# Varying a minibinder against Immunity protein 50

The target is Immunity protein 50 from Pedobacter, possibly a single domain of it. Its site combines beta strands, where aromatic side chains lie near acidic ones, with neighboring loops and a cysteine-containing helical region.

Target sequence: MTVFTFKDWVLSVDHESTKFTYTAVENGSAEDCNCNDCLNYIQNRNNIFPEQVKNLFNQLGIDYHKESEVWRMYKENDGTHRYSLIFHFKGSFEGTDCLALLNESQTIKLNPITDFFKIGFTNGNDLTYFKDKNDLVQIEIEINIPWVIENTLESEW

The starting binder has 84 residues and meets this site mainly through helices 4 and 5.

Starting binder: LAERILRDFDAEAEAGKELFAQVDREKLARAVERVAQEPLEQIVDRVEAAYASGKATPAQLEKLTRNLLRYVQYYSGQPLLPAQ

All structures here, and every rise or fall in binding, come from computation, with no experimental check. Each variant is compared with the baseline, the best design so far. Residues belong to the binder unless labeled as the target's. Replacements come in pairs, so their individual effects can only be inferred.

## R46→W/N67→L

With R46→W/N67→L, computed binding goes down sharply. In helix 4, R46 forms a salt bridge with target D37 and hydrogen bonds to the backbone of target R72 and M73; tryptophan merely rests against target M73 and Y74. In helix 5, leucine gives up N67's hydrogen bonds to target E69 and W71. The binder shifts, and greasy contact seems a poor substitute for these polar links.

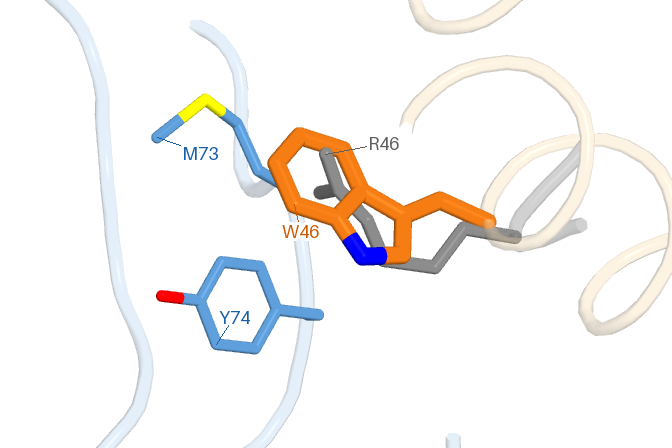
R46→W near target M73 and Y74, with the old binder overlaid on the new pose, the old side chain gray, the new one orange and target residues blue. The close-ups each come from a single predicted structure, whose polar contacts are dashed; the text counts only contacts that most of the models share.

## R34→K/A56→Y

Computed binding goes down for R34→K/A56→Y. Position 34, in helix 3, only grazes the target either way. Loop residue A56 touches target W157, whereas the bulkier tyrosine meets target C35. The binder moves and loses backbone hydrogen bonds from Q42 and R46, which may explain the decline.

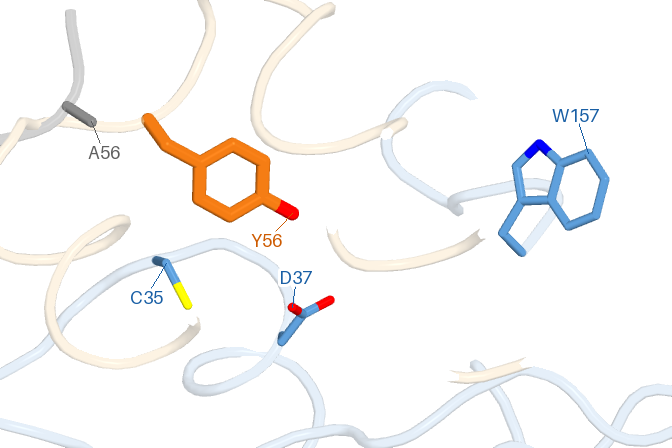
A56→Y with target C35, D37 and W157.

## R46→E/A56→L

R46→E/A56→L sends computed binding far down. Glutamate pairs with target R72, relieving a like-charge encounter, but abandons arginine's salt bridge to target D37 and its backbone bonds. L56 has no lasting contact, and S53 and Q60 lose interactions with target W157.

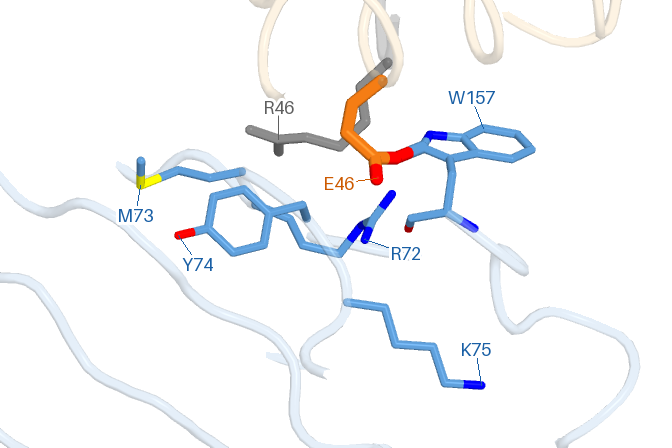
R46→E near target R72, M73 and W157, with the old binder overlaid on the new pose.

## R46→E/K63→N

A steep fall in computed binding follows R46→E/K63→N. E46 again pairs with target R72. In helix 5, K63 lies along target C33 and W71 and bonds to the backbone of target V70; the shorter asparagine bonds to target D37 instead. The pose changes, suggesting that the long, positive originals help position both helices.

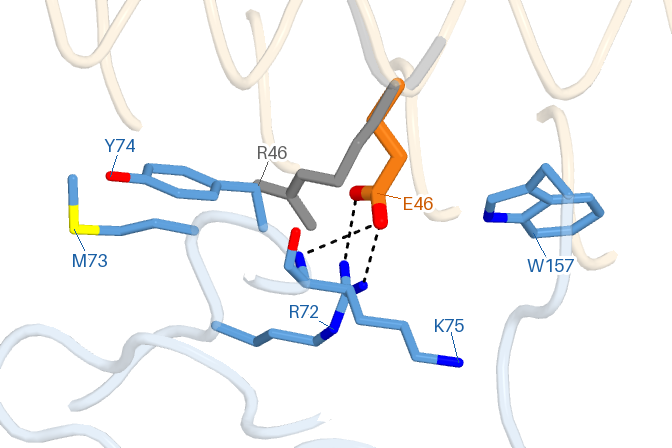
R46→E near target R72, Y74, K75 and W157, with the old binder overlaid on the new pose.

## A50→M/P79→V

With A50→M/P79→V, computed binding goes up, and this variant becomes the baseline. Methionine, in helix 4, keeps alanine's contact with target W157, while loop position 79 has no stable partner before or after. L64 gains contact with target W71, but R70 loses its salt bridges to target E69 and D126. These mixed changes offer no clear explanation.

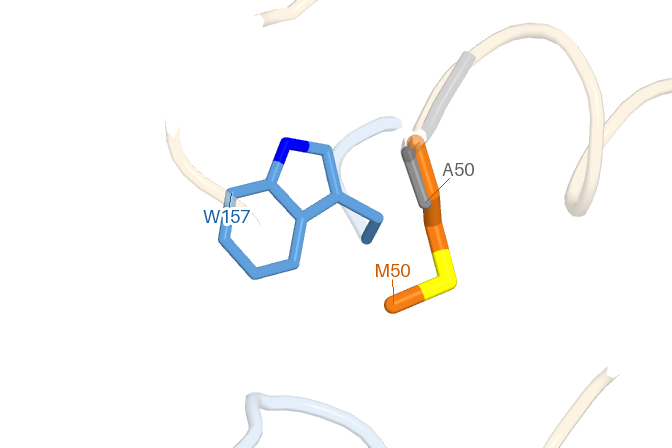
A50→M beside target W157.

## R66→K/G77→H

R66→K/G77→H brings computed binding down. In helix 5, R66 pairs with target E69 and leans on target L127; lysine holds neither, despite its matching charge. Histidine, replacing a loop glycine, adds hydrogen bonds to target S105 and T107, but binder Y74 loses its bonds to target I108 and E140. The losses apparently outweigh the additions.

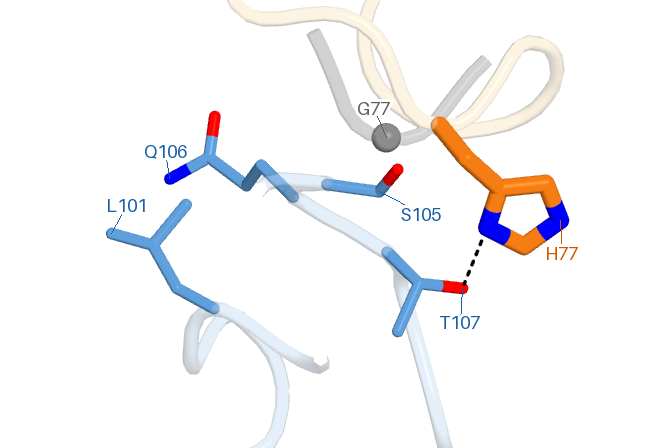
G77→H with target S105, Q106 and T107.

## K63→R/G77→K

Computed binding drops with K63→R/G77→K. Arginine keeps this baseline's salt bridge to target E69 and adds bonds to target S29, but leaves target W71. K77 settles against target Q106 and T107. The lost ring contact or the loss of glycine's flexibility could be responsible.

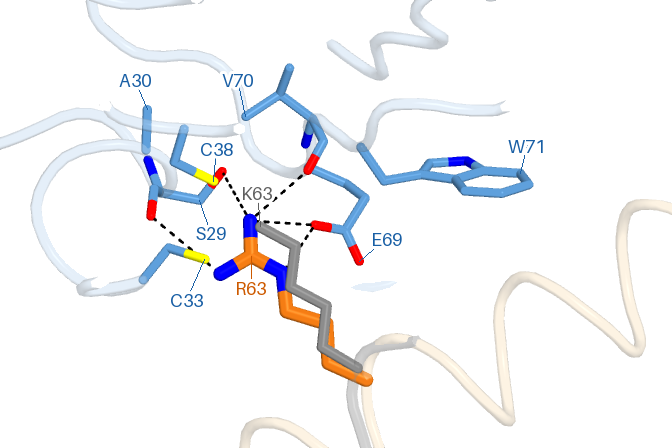
K63→R among target S29, C33, E69, V70 and W71.

## P39→L/I43→S

For P39→L/I43→S, both in helix 4, computed binding goes down a long way. Leucine preserves proline's contact with target Y74. Serine, however, trades isoleucine's hydrophobic fit against target W71 and M73 for a backbone hydrogen bond, and R46 loses its own backbone bonds. A small polar group probably covers this nonpolar patch poorly.

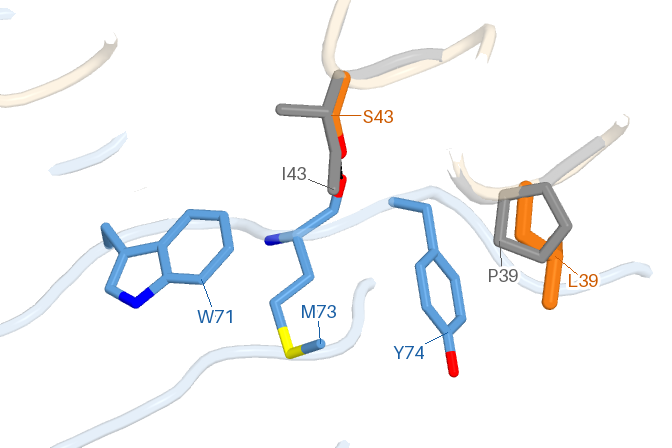
I43→S and P39→L with target W71, M73 and Y74.

## L64→A/Y71→N

L64→A/Y71→N lowers computed binding greatly. In helix 5, L64 touches target W71, and binder Y71 spans target W71, M73 and Y74. Their smaller replacements scarcely reach the surface, and N67 loses its bond to target W71. Stripping away hydrophobic cover is the likely cost.

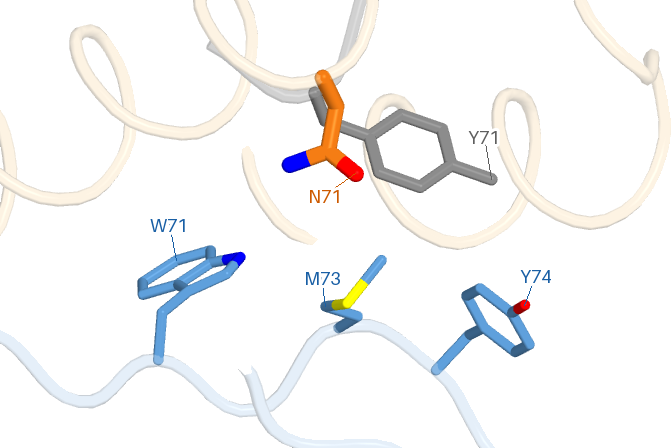
Y71→N facing target W71, M73 and Y74.

## I43→L/Q60→N

Although I43→L/Q60→N looks conservative, computed binding plunges. Leucine retains target W71 but loses target M73. In helix 5, asparagine lacks Q60's hydrogen bond to the backbone of target C33 and touches target C35 instead. The binder repositions, hinting that branching and length matter even between similar residues.

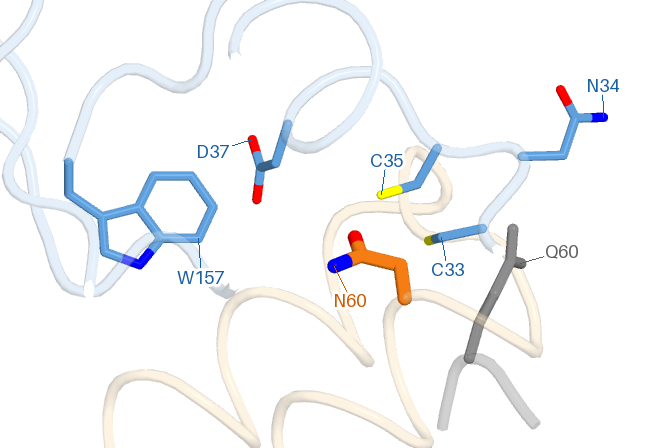
Q60→N near target C33, N34 and C35.

## R46→E/Y74→D

Computed binding declines with R46→E/Y74→D. E46 pairs with target R72 but sits near negatively charged target D37. In helix 5, aspartate keeps tyrosine's contacts with target L99 and I108, yet replaces a hydrogen bond to target E140 with a like-charge approach. Both acids plausibly meet repulsion.

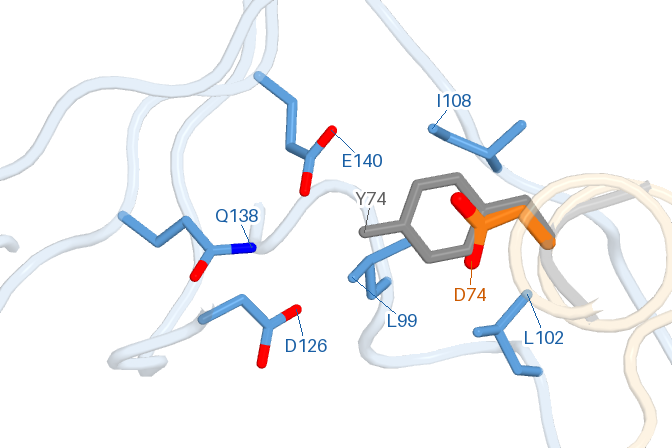
Y74→D with target L99, I108 and E140.

## I43→L/R70→A

I43→L/R70→A takes computed binding steeply down. The complex cannot be placed reliably, so the new contacts are unknown. In the baseline, I43 covers target W71 and M73, and R70 reaches from helix 5 to target I86. Altered branching, lost reach or lost charge could each contribute.

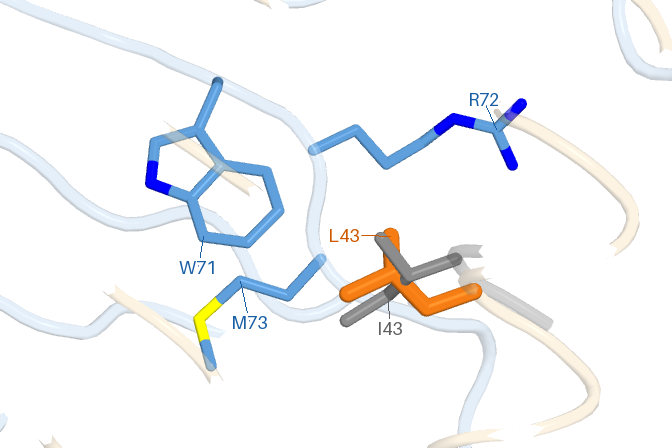
I43→L near target W71, R72 and M73, with the variant overlaid on the earlier design's pose.

## A49→M/N67→D

Under A49→M/N67→D, computed binding falls heavily, and the binding arrangement is uncertain. In the baseline, A49 in helix 4 only skims target W157, while N67 hydrogen-bonds to target E69 and W71. Aspartate would put a negative charge beside that glutamate without asparagine's donor group, a plausible penalty.

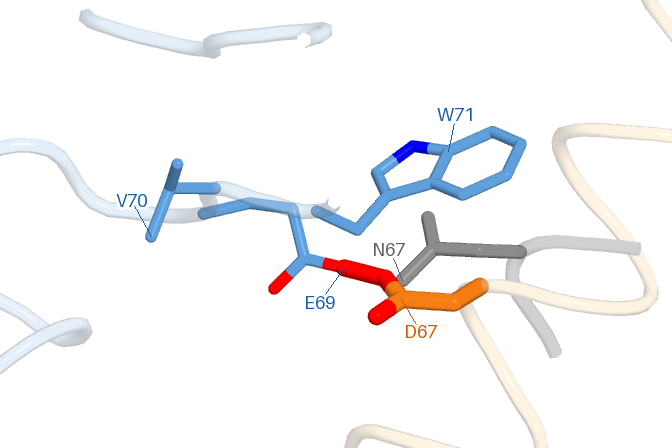
N67→D with target E69, V70 and W71.

## L19→R/M50→A

L19→R/M50→A moves computed binding up and becomes the baseline, with V79 retained. Position 19, in helix 2, makes no consistent target contact in either form. The restored A50 still touches target W157, Q60 regains that ring, and R70 recovers its salt bridges to target E69 and D126. Methionine evidently is not required, though either replacement could account for the gain.

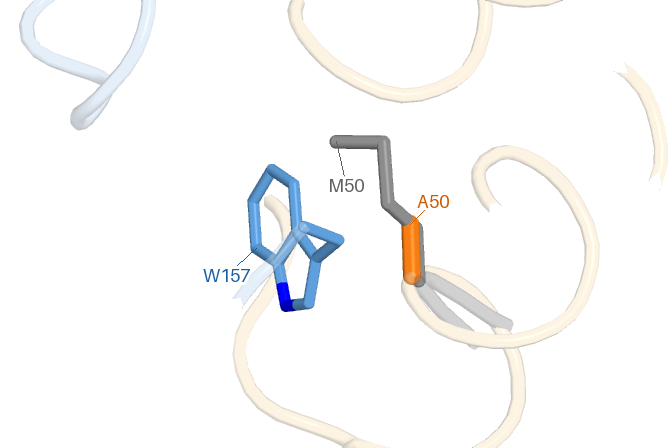
M50→A beside target W157.

## N67→T/R70→Q

Computed binding goes far down with N67→T/R70→Q, and no dependable pose emerges. In the baseline, both original residues engage target E69, and R70 also pairs with target D126. Threonine is shorter than asparagine and glutamine is uncharged, so this polar network probably cannot survive.

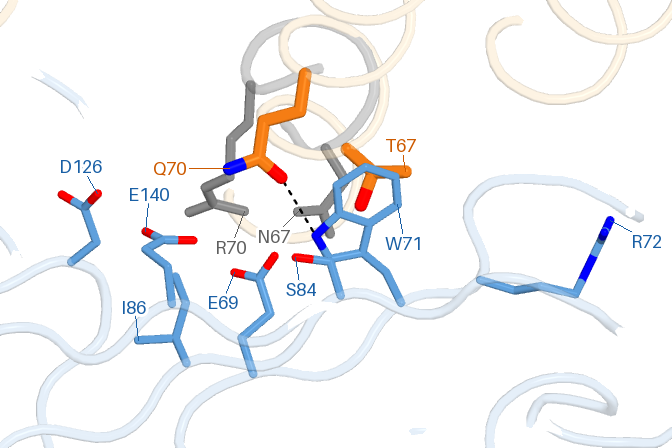
R70→Q and N67→T with target E69, W71, I86 and D126.

## L64→F/N67→R

L64→F/N67→R produces a large drop in computed binding. Phenylalanine keeps leucine's contact, now with target W157. R67 forms a salt bridge to target E69 but lacks asparagine's hydrogen bond to target W71, while Q60 and K63 lose hold of target C33. The larger side chains may disturb the surrounding fit.

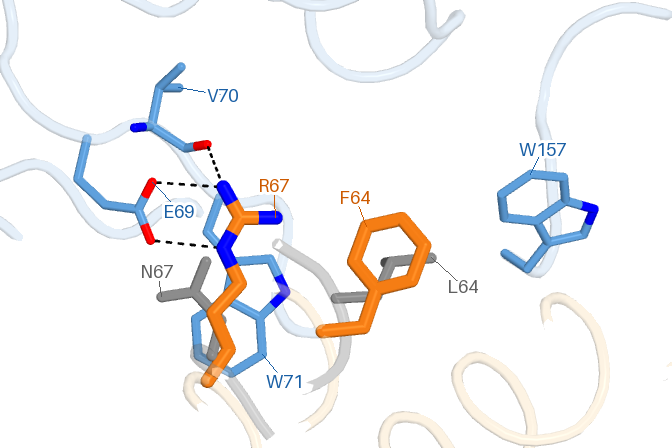
N67→R and L64→F with target E69, V70, W71 and W157.

## The resulting design

The best design carries L19→R/P79→V relative to the start, with higher computed binding and a confidently predicted interface. Neither residue contacts the target consistently, so any benefit is presumably indirect.

Final binder: LAERILRDFDAEAEAGKERFAQVDREKLARAVERVAQEPLEQIVDRVEAAYASGKATPAQLEKLTRNLLRYVQYYSGQVLLPAQ

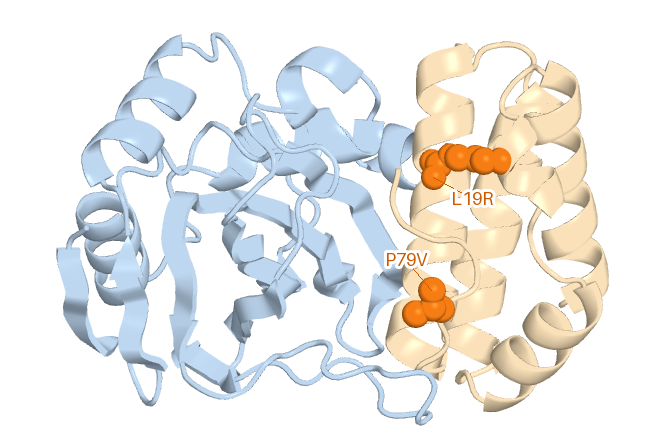
The final complex, with the target pale blue, the binder pale orange and side chains that differ from the start as orange spheres.

## What the predictions favor

The predictions favor hydrophobic cover for target W71 and M73, supplied by the branched I43 and aromatic Y71. Binder Y74 suits the mixed surface of target L99, I108 and E140. Small residues suffice at 50 and 56, beside target W157.

Around this core, the favored side chains are long and positive: R46 for target D37 and the strand backbone, K63 along target C33 and W71, and R66 and R70 toward target E69, with R70 also reaching target D126. Neutral amides fit at 60 and 67, where Q60 reaches the backbone of target C33 and N67 links target E69 and W71.

The patterns to avoid, each seen only in paired replacements, are acids at 46, 67 or 74, smaller residues over the hydrophobic patch, and added bulk at 56 or 77. Even look-alike replacements at the interface accompany lower computed binding.